The target is the sensor histidine kinase NatK-like C-terminal domain-containing protein from Eubacteriales.

Target sequence: MFEKLPCSEMTFCAILSNVLENAMHAVQKQSGQDRRVYLSIFERSGHLLMLEKNPTDTPPVFSDGIPVTTREGHGIGVQNVIYYVEQEHGQYQFYLDGRDFTVRILL

Starting minibinder: MPKKINKEKFSSTSKEFWKELDKVDEKADKDGKPDPDVKHYEFNFEKKPNGKFSLTSKKPKGANPDKFGKGLAYKIPKIVFKVIERLFKKFK

The two are predicted to dock like this:
Amino acid sequence: MFEKLPCSEMTFCAILSNVLENAMHAVQKQSGQDRRVYLSIFERSGHLLMLEKNPTDTPPVFSDGIPVTTREGHGIGVQNVIYYVEQEHGQYQFYLDGRDFTVRILL
Amino acid sequence: MPKKINKEKFSSTSKEFWKELDKVDEKADKDGKPDPDVKHYEFNFEKKPNGKFSLTSKKPKGANPDKFGKGLAYKIPKIVFKVIERLFKKFK
Repeated sequence: MFEKLPCSEMTFCAILSNVLENAMHAVQKQSGQDRRVYLSIFERSGHLLMLEKNPTDTPPVFSDGIPVTTREGHGIGVQNVIYYVEQEHGQYQFYLDGRDFTVRILL
Repeated sequence: MPKKINKEKFSSTSKEFWKELDKVDEKADKDGKPDPDVKHYEFNFEKKPNGKFSLTSKKPKGANPDKFGKGLAYKIPKIVFKVIERLFKKFK
């Protein structure tokens, strides 16, 4: 039997879905040619680590390290990511790396 | 350390986990040799002349299938592609 996820599959799917939906919403709004979403998933010492990056021409405003993007329309997933990660007692970080919006998650 | 970290779960080396993510982030930026234990996915959304989007994706690079064990190493990519395809249908 394979080593288990540090959370239920449902929770993993929920986190992944919100991260990717937010990223797709952002790249859909890009006016340029770069609409690539990068996702890295790996394990260290029994924890699941996730990194997502996507370009944005219109970066969000951050309040206390949290993006405060409007919830109007589709694709607002940051609060859902926080909810699920905190339920699993995990850690998260949101920031800009140049023009790349970056999400990092430790479970 | 971010303000919202639950230190009890990561009490021994939370700084070490952030450094691991820094290493993966740096390699993604430099097109360097990927860590064989990291599953890297790239999804490219192209806007067609008719205004619709198409999705192309590359298979995971640098993946060592044995690091996650056989079941999870297989299941994670399956879940990732299932999720991205489902989400993309919503963006039609």

Every structure and binding effect here comes from computation rather than measurement.

We begin with the starting binder as the template, meaning the best design so far, and put valine in place of its Ile5 and tyrosine in place of Phe45. This design ranks worse. The phenylalanine sits on the binder's first strand, against the target's Met24, Val27 and Val37. Tyrosine trades Val37 for Gln28, and the binder's Ile84 and Phe88 lose Met24. A hydroxyl may fit poorly in this greasy patch, though the valine could also contribute.

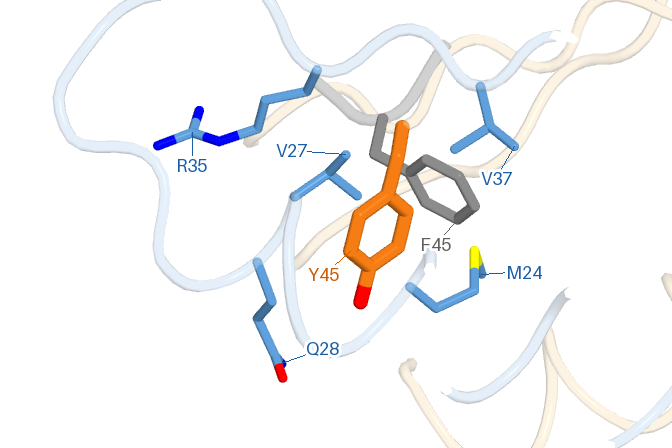
Tyrosine in place of Phe45 near target Met24, Val27 and Val37, with the old side chain gray, the new one orange and the target blue. These views use one predicted model apiece and draw its polar contacts as dashes; the description keeps to bonds found in a majority of the models.

Now take valine in place of Ile5 with asparagine in place of Glu42. The ranking is essentially unchanged. Ile5 only grazes the target, but Glu42 forms a salt bridge with target Arg36. Asparagine gives that up, so the bridge looks dispensable.

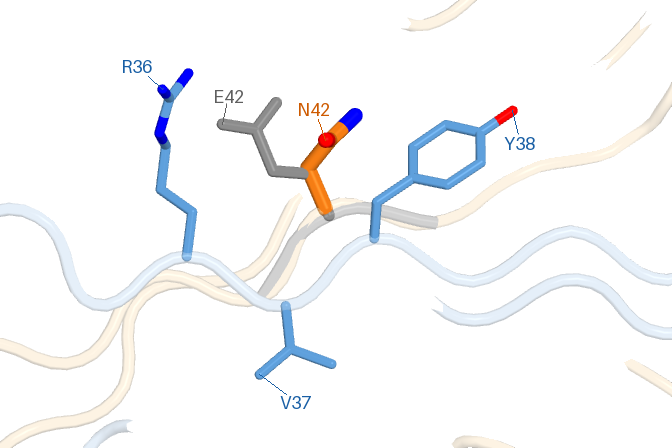
Asparagine in place of Glu42, with target Arg36, Val37 and Tyr38.

On the binder's second helix, we try methionine in place of Val80, leucine in place of Phe88 and asparagine in place of Lys90. The calculation disfavors this design. Methionine still meets target Leu16 and Leu39, and leucine still meets Met24, but asparagine drops the salt bridge to Glu21. Either altered packing or the missing charge could be responsible.

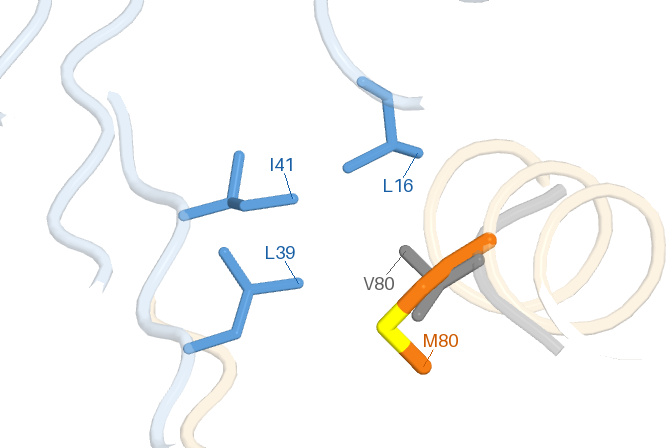
Methionine in place of Val80, with target Leu16, Leu39 and Ile41.

Next come arginine in place of Glu20, aspartate in place of Glu42 and tyrosine in place of Leu72. By the score, it is about a tie. Arginine turns a salt bridge with target Arg44 into a meeting of like charges, aspartate swaps Arg36 for a hydrogen bond to Ser40, and tyrosine leaves the target's N-terminal loop. The binder also shifts, and new contacts may offset these losses.

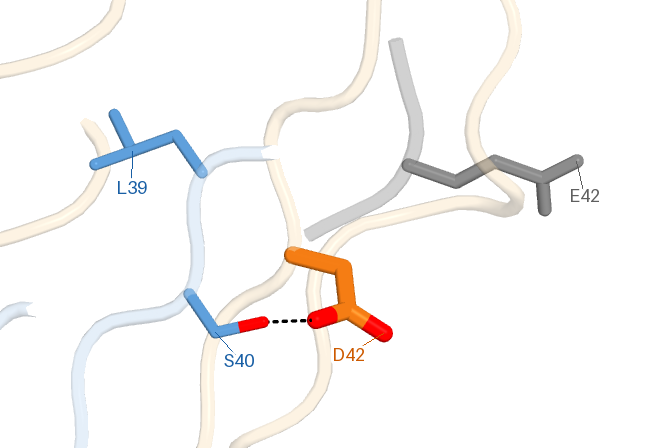
Aspartate in place of Glu42 near target Leu39 and Ser40, with the old binder laid onto the new pose.

Consider leucine in place of Phe17, leucine in place of Lys39 and phenylalanine in place of Tyr41. This combination is predicted to strengthen binding, and it becomes the template. Leu17, on the first helix, keeps the target's Arg44, His47, Leu49 and Leu106, releasing only Ser45. The other two preserve their backbone hydrogen bonds to the target's strand, and Phe41 still rests on target Leu39. Shedding a hydroxyl may suit that nonpolar neighbor, but we cannot credit any one mutation.

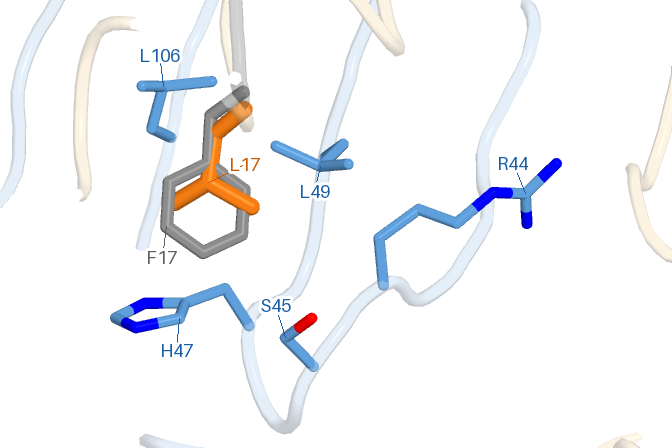
Leucine in place of Phe17, with target Arg44, Ser45, His47, Leu49 and Leu106.

Into this template go leucine in place of Asp25, valine in place of Asp66 and tryptophan in place of Leu72. The result is inferior by the score. Leu25 still touches target Leu51 but cannot keep the aspartate's salt bridges to Lys53 and Arg104, a plausible cost. Tryptophan exchanges the target's Glu3 and Lys4 for Glu43 and Leu48, while position 66 has no lasting contact either way.

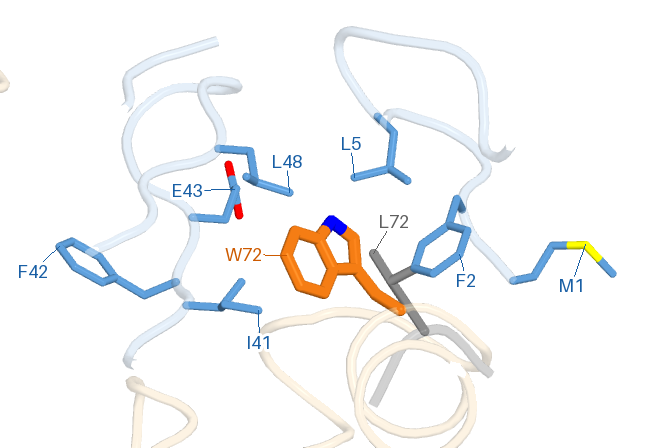
Tryptophan in place of Leu72, with target residues including Phe2, Leu5, Glu43 and Leu48.

With methionine in place of Val24, methionine in place of Phe41 and histidine in place of Phe91, we expect reduced affinity. Both methionines keep their predecessors' partners, and position 41 adds target Ile41. Histidine leaves Gln28 and hydrogen bonds to the target's Glu21 and His25. These added contacts do not explain the decline.

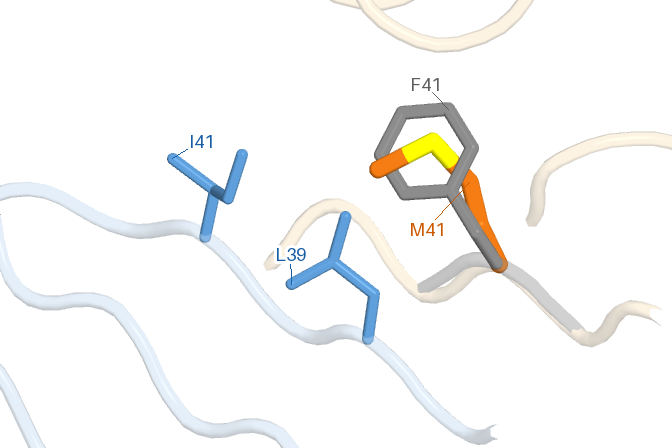
Methionine in place of Phe41, with target Leu39 and Ile41.

What about tryptophan in place of Phe53 and leucine in place of Phe68? The calculation shows no clear preference. On the second strand, tryptophan covers target Gln28 and Arg35 as phenylalanine does. Leucine lets go of the target's Phe2 and Phe42, suggesting that this loop contact matters little.

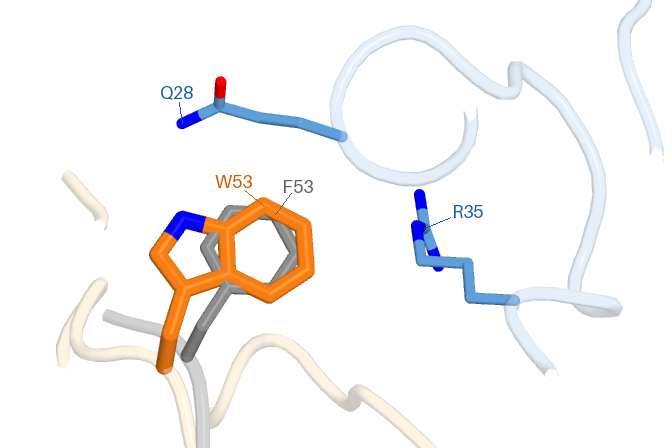
Tryptophan in place of Phe53, with target Gln28 and Arg35.

Staying in that loop, we put isoleucine in place of Phe68 and tyrosine in place of Gly69. This design ranks level with the template. Neither new side chain settles on the target, so again the ring at 68 seems optional.

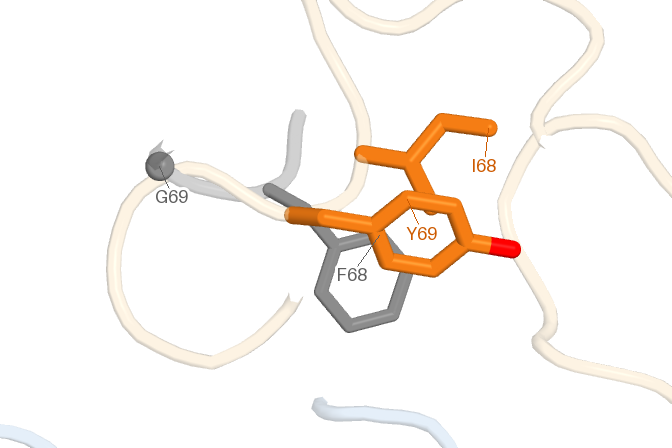
Isoleucine in place of Phe68 and tyrosine in place of Gly69, with the old binder laid onto the new pose and no target residue close enough to draw.

Tyrosine in place of Trp18, methionine in place of Phe43 and glutamate in place of Asn44 are together predicted to weaken binding. Tryptophan spreads across the target's Gln91, Tyr92, Gln93, Arg104 and Leu106. Tyrosine keeps the hydrogen bond to Gln91 but loses Tyr92 and Arg104. The two strand mutations keep their partners, so the smaller ring is a reasonable suspect.

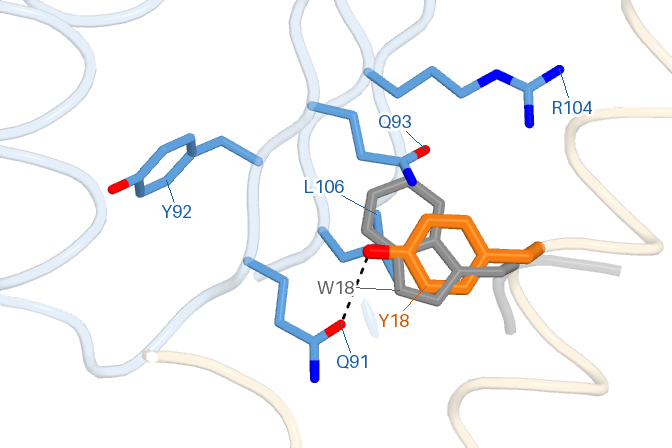
Tyrosine in place of Trp18, with target Gln91, Tyr92, Gln93, Arg104 and Leu106.

Now we put leucine in place of Phe43 and arginine in place of Val80. The design ranks far worse. Leucine retains the backbone bond to target Val37 and reaches Leu20. Arginine, however, loses target Leu39 and only brushes Leu16, and the binder's Ile84 comes away from Leu20 and Met24. A long, charged side chain probably disrupts packing where compact valine fits.

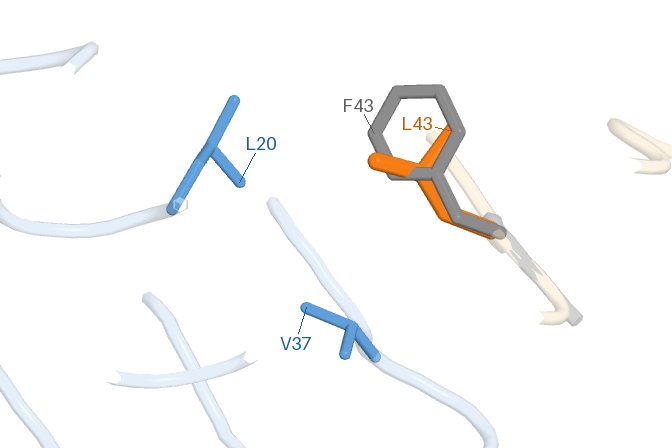
Leucine in place of Phe43, with target Leu20 and Val37.

Take lysine in place of Glu42 and arginine in place of Phe91. Predicted affinity holds about steady. Lysine faces target Arg36 with a like charge, reinforcing the idea that this salt bridge is expendable. Arginine still lies against target Met24 and hydrogen bonds to His25 and Gln28, which may make up for the lost ring.

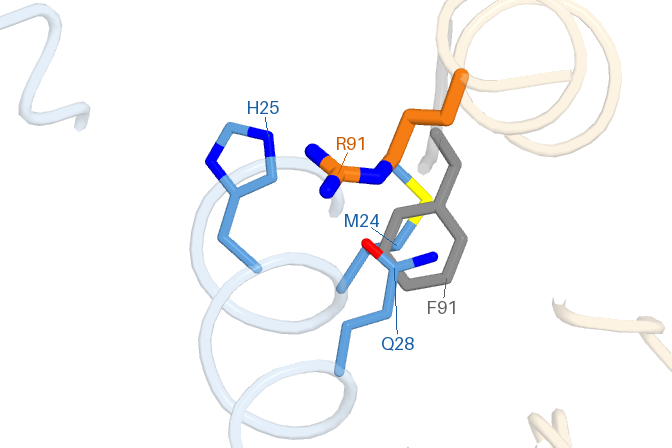
Arginine in place of Phe91, with target Met24, His25 and Gln28.

Another design has glutamine in place of Leu21, leucine in place of Phe41 and aspartate in place of Phe45. It is strongly disfavored by the calculation. Glutamine brings a polar amide against the target's Phe42 and Leu49 and loses Leu106. Leu41 no longer packs against target Leu39. Aspartate gains a salt bridge to Arg35 but abandons Met24, Val27 and Val37. Giving up so much hydrophobic packing likely outweighs the new bridge.

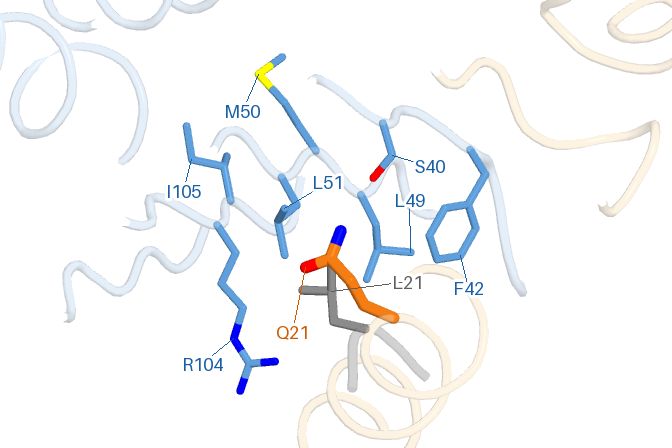
Glutamine in place of Leu21, with target residues including Phe42, Leu49, Leu51 and Arg104.

Here we have methionine in place of Asp25, tyrosine in place of Phe45 and isoleucine in place of Phe53. A large reduction in affinity is expected. Methionine forfeits the salt bridges to target Lys53 and Arg104, and isoleucine loses Gln28 and Arg35. Tyrosine hydrogen bonds to Gln28, but as before it leaves Val37, while the binder's Ile84 and Phe88 lose Met24. That repetition suggests the hydroxyl disturbs this cluster.

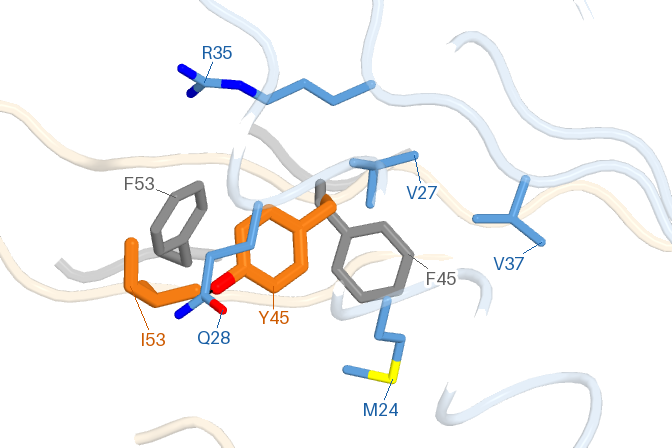
Tyrosine in place of Phe45 and isoleucine in place of Phe53, with target Met24, Val27, Gln28, Arg35 and Val37.

We turn to aspartate in place of Lys9, valine in place of Ser14 and phenylalanine in place of Ile84. This design is inferior by the score. Valine cannot make serine's hydrogen bond to target Gln91, and the bond from the binder's Trp18 goes too. Phenylalanine keeps target Met24 but loses Leu20. Lys9 has little contact to lose in this template, so the other two mutations seem likelier causes.

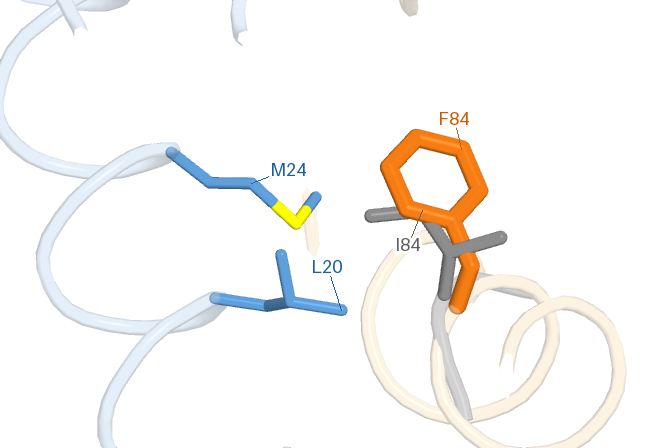
Phenylalanine in place of Ile84, with target Leu20 and Met24.

Then come glutamine in place of Asp29 and methionine in place of Leu72. The pair is expected to enhance affinity, and both are carried forward. Position 29 has no lasting contact before or after, and methionine touches the same target stretch as leucine, Phe2 through Leu5. The binder's Phe10 gains His47, Gly90 and Gln91, but it also does so in a design that only ties. The contacts leave this gain unexplained.

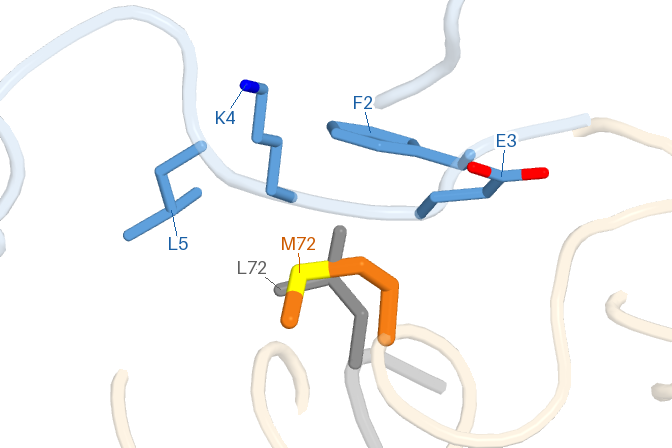
Methionine in place of Leu72, with target Phe2, Glu3, Lys4 and Leu5.

That design is the overall best. It carries Leu17, Gln29, Leu39, Phe41 and Met72, ranks far better than the starting binder, and has a confidently predicted interface.

Final minibinder: MPKKINKEKFSSTSKELWKELDKVDEKAQKDGKPDPDVLHFEFNFEKKPNGKFSLTSKKPKGANPDKFGKGMAYKIPKIVFKVIERLFKKFK

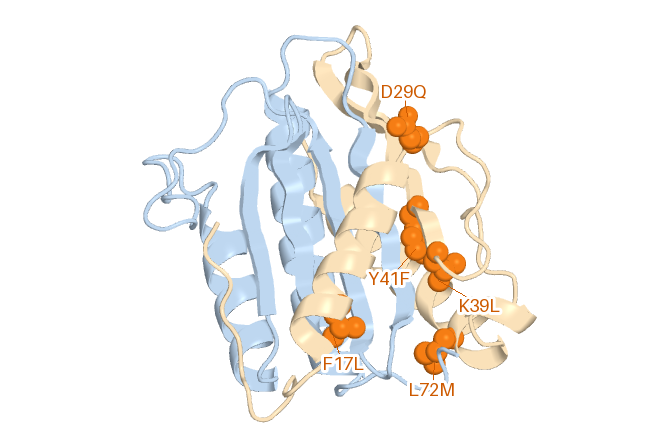
The final complex, with the target pale blue, the binder pale orange and side chains that differ from the start as orange spheres.

So what does this target want? Bearing in mind that the mutations come in groups, the predictions favor a binder strand that pairs with the target's backbone from Arg35 to Ile41, with phenylalanines at binder positions 41, 43 and 45 and an aromatic ring nearby at 53. On the binder's first helix, they favor Leu17, Trp18 and Leu21 covering the target's sheet, Ser14 and Trp18 hydrogen bonding to its Gln91, and Asp25 near its Lys53 and Arg104. On the second helix, they favor aliphatic Val80 and Ile84 against the target's Leu16, Leu20 and Met24, with Met72 along its N-terminal loop.

Binder positions 42 and 68 appear tolerant. What the predictions advise against is a hydroxyl or charge at 45, a long or charged side chain at 80, a polar one at 21, a smaller ring at 18, and a hydrophobic replacement for Asp25.